Researcher: This site asks a binder to cover greasy side chains mixed with charged and polar ones, across helices, loops and a strand. The target is cellular retinoic acid-binding protein 1-like from Comatulida, and the binder is a nanobody, numbered sequentially along its chain.

Target: MANFSGTWKLKEAQNFEELLEKVGITPELKAKLSSSDAVPTVEIKQDGDNFTIKTITKLKTRENSFKVGETFVDQDIKEIKGIDVTVKSAWEGGKLVLTNAKEATGTKAERELVNGEMHVTFTYQGVVAKRIFTKA

Starting nanobody: QVQLQESGGGLVQAGGSLRLSCVASGRLSDKYLNVWFRQAPGKERKFVAAIWRDKTSYAESVKGRFTISRDNAKNTVHLQMNSLKPEDTAVYYCHSYHWNKVEEYWGKGTQVTVSS

Structure prediction before any mutation:
């Protein structure tokens, strides 16, 4: 079972702006997410299946707390889309996979460890994007 | 390594116009998001306008008065500011960001002062 605990800094991304375009965020929010004030540090506390994931920028801190298999309202989606979306996590191999808890939409976020880096892959409406983090 | 240099600021009377330019020392492709921010004394830095590829966006307070454009051949981003108001007084900063490389660059700013 992968353990994602630690402090993670964004190293690079792949196709992330295309993801944001597909989601349809406001231009003002997109610009804010592009500055160094919005570059995230991700702090993860994982104790077995219990997770606390904090996304920290100079602008604000967001937090998701959950147990694998239980539903929760995703605070990152709330920040981006302004609506409450209920999600559920599951282990799929060594990956932690988050999906919509109420709809089988094909939308997901997958978290895995690759050579000591944390890779977060997002799939949304045909767009696949990735963020790669290194441990601080 | 990219350096950004703003120009075109100055003192202008209300109702007047200014054109800001931001010249990049390195080639900026259409993969860079280019943004103008402004900051009045004692206030937070605020979004003004952005251009990415063919898409532009504007803060509500400047919509219809300001126009952002990009000249890729000259590595230059412009902000045309018309119908200026005293509340537009600020230091204007040019900003470029590459989402996949996680790279950002800031200019040093240019002062715009709009007198009543």

Modeller: Every structure and outcome here is computed, and none is measured. Each candidate is compared with the reference, the best design so far.

Researcher: Does mutating the binder's lysine 55 to isoleucine, tyrosine 97 to methionine and asparagine 100 to arginine improve binding?

Modeller: No, predicted binding is worse. In the reference, Lys55 in CDR2 forms a salt bridge with target Glu21. In CDR3, Tyr97 rests on target Ser34, and Asn100 hydrogen-bonds to the backbone of target Ala13 and Asn15. The candidate has no reliable pose, and no single mutation can be blamed.

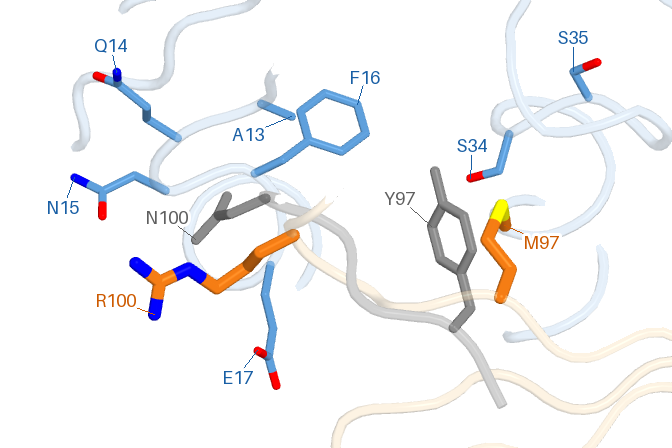
Asparagine 100 to arginine and tyrosine 97 to methionine near target Ala13, Asn15 and Ser34, with old side chains gray, new ones orange and target residues blue. These views use one predicted model apiece and draw its polar contacts as dashes; some don't hold up in repeat predictions, and the text doesn't count them.

Researcher: True or false: with valine 102 to alanine, the binder falls short of the reference.

Modeller: True, it is predicted to bind less well. Val102 in CDR3 covers target Leu10, Glu12 and Val39. Alanine probably offers less nonpolar contact, although its placement is uncertain.

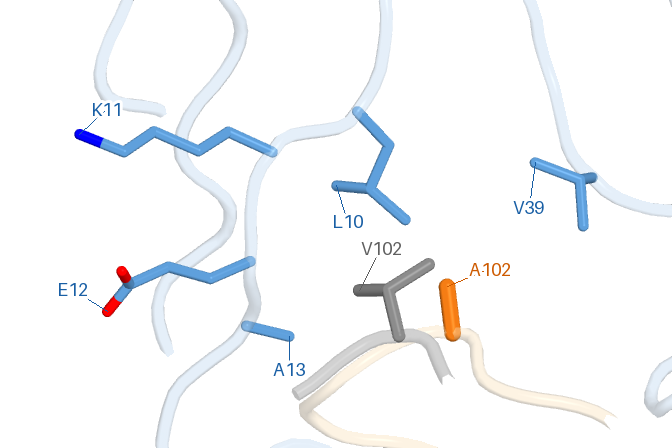
Valine 102 to alanine near target Leu10, Glu12 and Val39.

Researcher: Is serine 57 to aspartate a stronger binder, a weaker binder or no change?

Modeller: Stronger in the prediction, so it becomes the reference. This CDR2 position keeps its contact with target Pro27 and gains a salt bridge to target Lys30, which plausibly outweighs having the like-charged target Glu21 nearby. Framework Phe37 and Phe47 also pick up target Ala31 and Pro27, respectively.

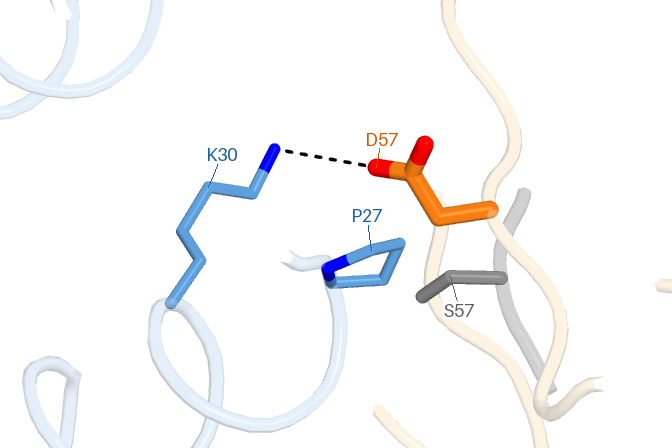
Serine 57 to aspartate near target Pro27 and Lys30.

Researcher: Are leucine 33 to isoleucine, lysine 55 to glutamine and glutamate 104 to glutamine tolerated together?

Modeller: No, much predicted affinity is lost. The binder's Leu33 in CDR1 only grazes the target, but Lys55 pairs with target Glu21, and Glu104 in CDR3 hydrogen-bonds to the side chain and backbone of target Ser36. Removing those charges may weaken both attachments, but no dependable pose shows this.

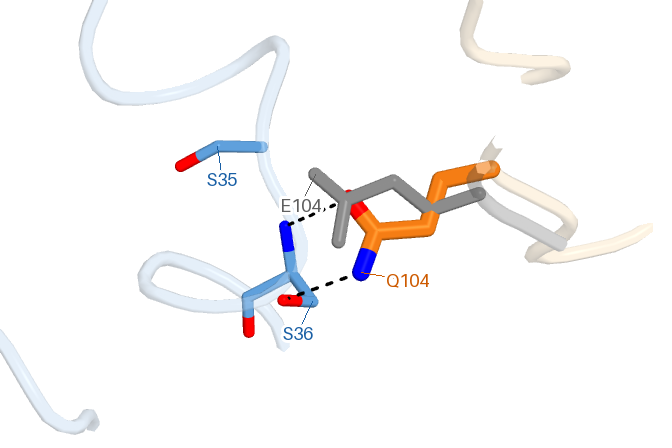
Glutamate 104 to glutamine near target Ser35 and Ser36.

Researcher: Does asparagine 100 to methionine improve binding?

Modeller: No, the prediction is far worse. Asn100 lies against target Ala13, bonded backbone to backbone. Methionine cannot be placed confidently; perhaps its long side chain fits poorly where the chains run so close.

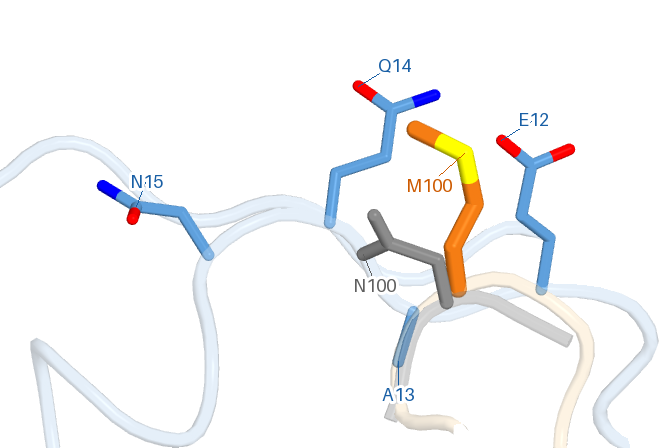
Asparagine 100 to methionine near target Ala13, Gln14 and Asn15.

Researcher: True or false: leucine 33 to glutamate, asparagine 34 to serine and glutamate 104 to aspartate leave the binder behind the reference.

Modeller: False; it is predicted to bind far better, and all three carry forward. Glu33 now touches target Ser34 and forms a salt bridge with target Lys30, while Asp57 loses its own. The binder's Trp99 gains target Lys30 and leaves Phe16. Asp104 keeps the hydrogen bonds to target Ser36, and binder position 34 makes no lasting contact before or after. The new charge pair is a plausible contributor, but it is not isolated.

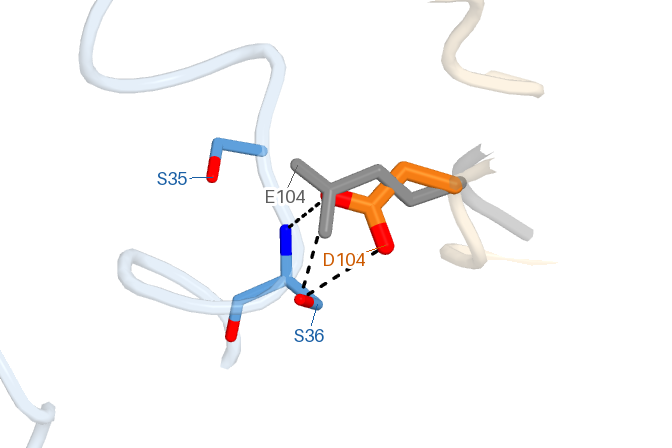
Glutamate 104 to aspartate near target Ser35 and Ser36.

Researcher: Where do alanine 59 to serine and tryptophan 99 to isoleucine fall: stronger, weaker or unchanged?

Modeller: Much weaker, as predicted, with no trustworthy pose. Ala59 in CDR2 only brushes target Glu28, whereas Trp99 in CDR3 spans target Glu17, Leu20, Lys30 and Ser34. Losing that broad ring seems the likelier cause, though the mutations come together.

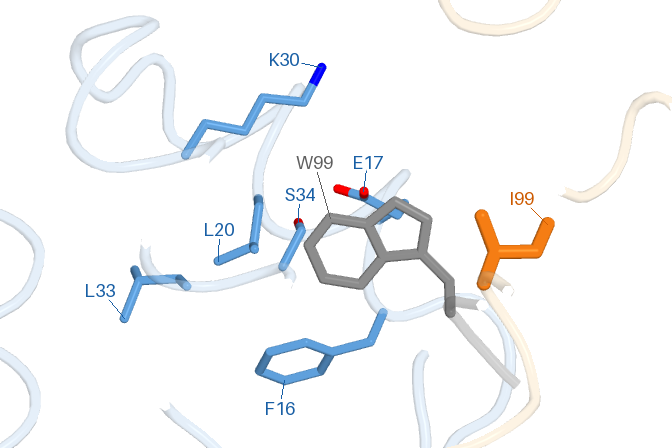
Tryptophan 99 to isoleucine near target Glu17, Leu20, Lys30 and Ser34.

Researcher: Are lysine 55 to arginine and tyrosine 97 to serine tolerated?

Modeller: No, predicted affinity drops. Arg55 keeps the salt bridge to target Glu21 but loses the packing against it. Tyr97 covers target Ser34 and Ser35, while serine reaches only Ser34, hydrogen-bonding to its backbone. That bond may not repay the lost surface.

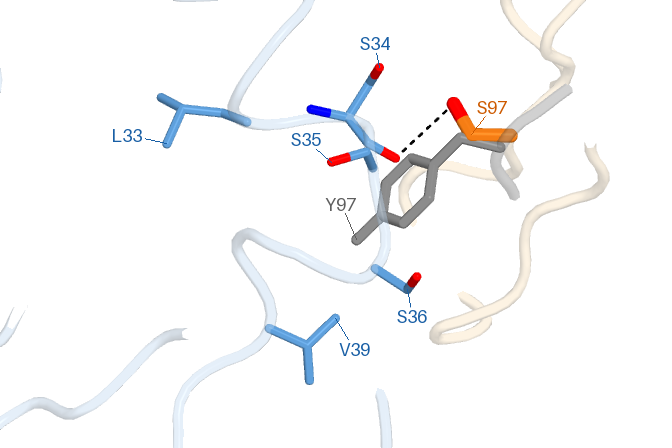
Tyrosine 97 to serine near target Ser34 and Ser35.

Researcher: Does glutamate 33 to tryptophan, with tyrosine 58 to glutamate, improve binding?

Modeller: No, modelled binding is far worse. Trp33 still lies against target Lys30 and hydrogen-bonds to target Ser34, but the salt bridge is gone, and Trp99 loses Lys30 too. Position 58 in CDR2 has no persistent target contact either way. This suggests that charge matters at 33, although Glu58 could act indirectly.

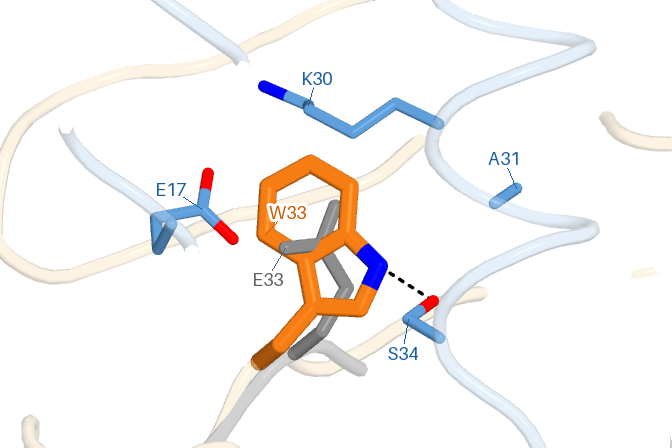
Glutamate 33 to tryptophan near target Lys30 and Ser34.

Researcher: True or false: tryptophan 52 to tyrosine, valine 102 to alanine and aspartate 104 to glutamate together weaken binding.

Modeller: False; predicted binding is about the same, so the reference stays. Trp52 in CDR2 touches target Glu17, Glu18 and Glu21, while tyrosine touches only Glu17 and hydrogen-bonds to it. Ala102 loses target Leu10, and Glu104 keeps the bonds to target Ser36. Since alanine alone is unfavorable earlier, another mutation or the changed background may compensate.

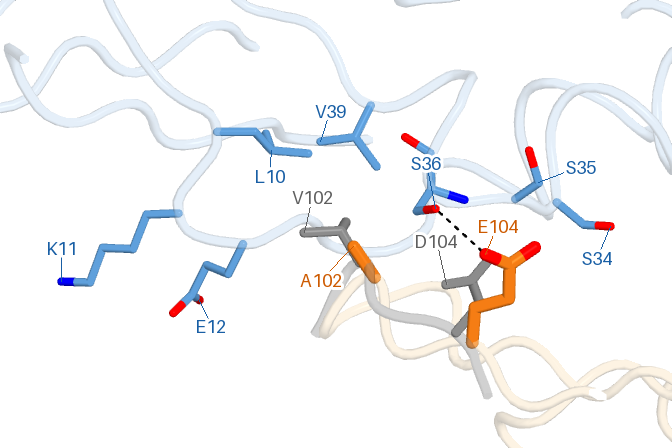
Aspartate 104 to glutamate and valine 102 to alanine near target Ser36, Leu10 and Val39.

Researcher: How would you sort lysine 55 to glycine, tyrosine 58 to glutamate and asparagine 100 to leucine: stronger, weaker or no change?

Modeller: A much weaker binder in the model. Gly55 gives up target Glu21, and Glu58 makes no stable contact. Leu100 keeps the backbone bond to target Ala13 and adds contact with Glu12 and Gln14. Meanwhile the binder's Glu33 loses its bridge to target Lys30 and sits near the like-charged Glu17. The lost charge pairs could explain the decline.

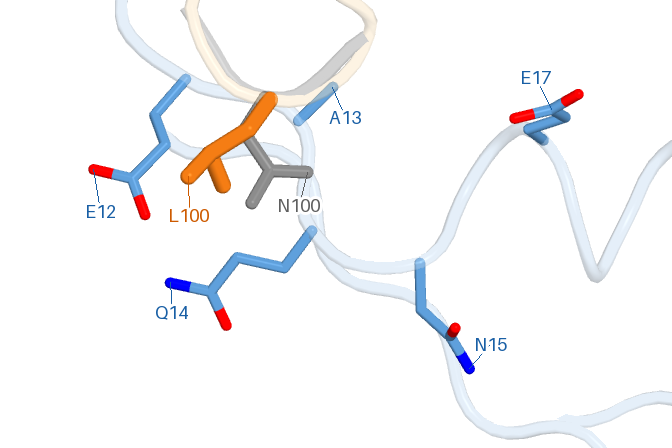
Asparagine 100 to leucine near target Glu12, Ala13 and Gln14.

Researcher: Is tryptophan 52 to tyrosine tolerated alongside asparagine 100 to aspartate?

Modeller: Yes, predicted affinity even improves, and both enter the reference. Tyr52 narrows its contact to target Glu17. Asp100 keeps the backbone bond to target Ala13 and also nestles against it. These modest shifts do not clearly explain the gain or assign it to either mutation.

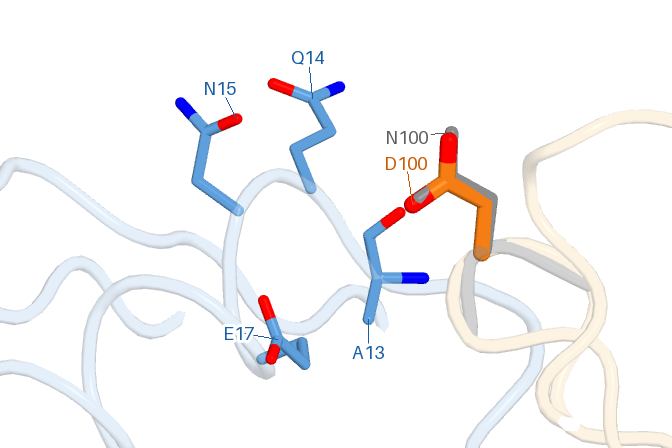
Asparagine 100 to aspartate near target Ala13, Gln14 and Asn15.

Researcher: Does valine 102 to methionine improve binding?

Modeller: No, it is roughly neutral in the prediction, so valine stays. Methionine keeps target Leu10 and Val39 and extends to Lys11 and Glu12. Reaching these charged neighbors apparently adds little.

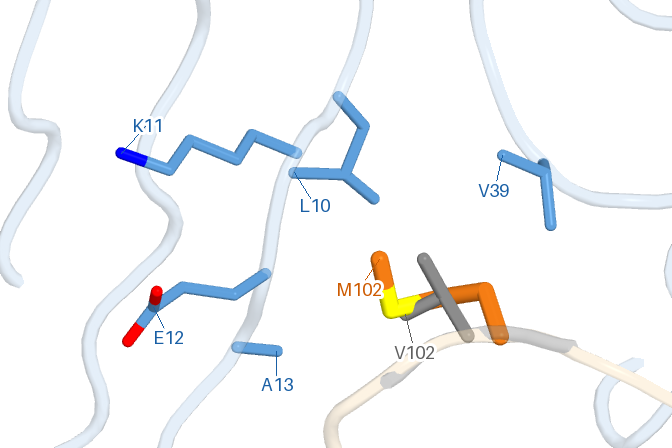
Valine 102 to methionine near target Leu10, Lys11, Glu12 and Val39.

Researcher: True or false: histidine 95 to threonine weakens binding.

Modeller: False; it is expected to bind about as well, and the reference stands. His95 in CDR3 touches target Ser35, while threonine has no regular contact and Trp99 gains target Leu33. The histidine contact seems dispensable.

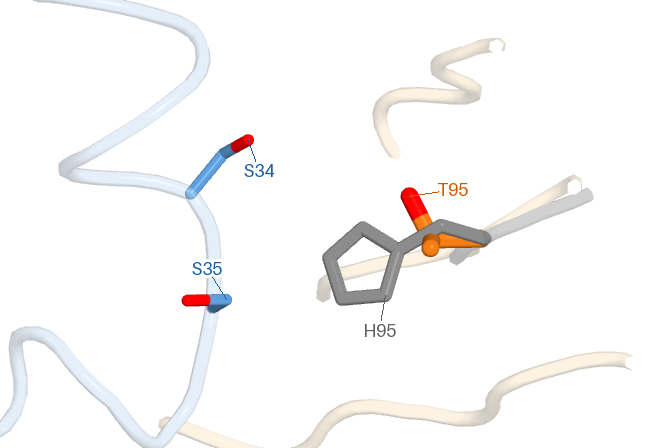
Histidine 95 to threonine near target Ser34 and Ser35.

Researcher: Is aspartate 100 to valine stronger, weaker or no change?

Modeller: Essentially no predicted change, so aspartate stays. Valine keeps the backbone bond to target Ala13 but leans on Glu12 instead, and Tyr52 gains a hydrogen bond to target Glu17. Negative charge therefore seems unnecessary at 100.

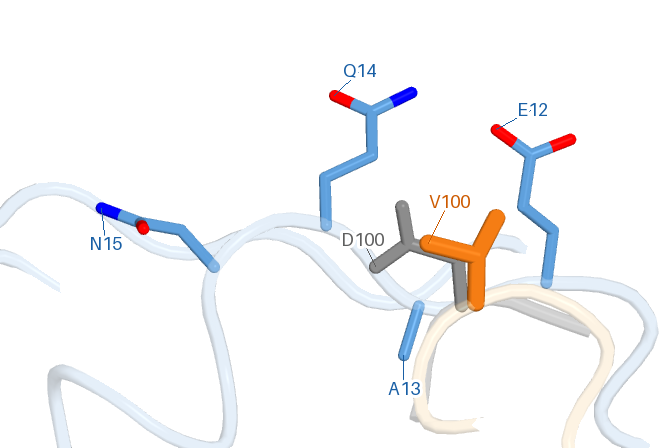
Aspartate 100 to valine near target Glu12 and Ala13.

Researcher: Which design is best overall?

Modeller: The one carrying Glu33, Ser34, Tyr52, Asp57, Asp100 and Asp104. It is predicted to bind far better than the start, with a confidently modelled interface.

Final nanobody: QVQLQESGGGLVQAGGSLRLSCVASGRLSDKYESVWFRQAPGKERKFVAAIYRDKTDYAESVKGRFTISRDNAKNTVHLQMNSLKPEDTAVYYCHSYHWDKVEDYWGKGTQVTVSS

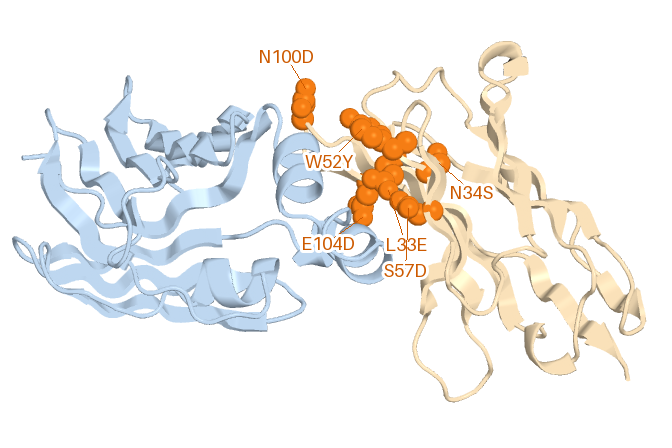
The final complex, with the target pale blue, the binder pale orange and side chains that differ from the start as orange spheres.

Researcher: What does this target want from a binder?

Modeller: The predictions favor complementary charges along its helices: glutamate at binder position 33 for target Lys30, lysine at 55 for target Glu21, and aspartate at 57 beside target Pro27. They favor aromatic cover, with Trp99 over target Leu20 and Lys30, Tyr97 over target Ser34 and Ser35, Tyr52 by target Glu17, and the framework phenylalanines on target Ala31.

Position 100 appears to suit a compact side chain with its backbone bonded to target Ala13. Position 102 takes valine or methionine against target Leu10 and Val39, and 104 takes either acid at target Ser36. They argue against a long side chain at 100, removing the charges at 33, 55 or 104, and shrinking the rings at 97 or 99, though the charge and ring warnings rest on combined mutations.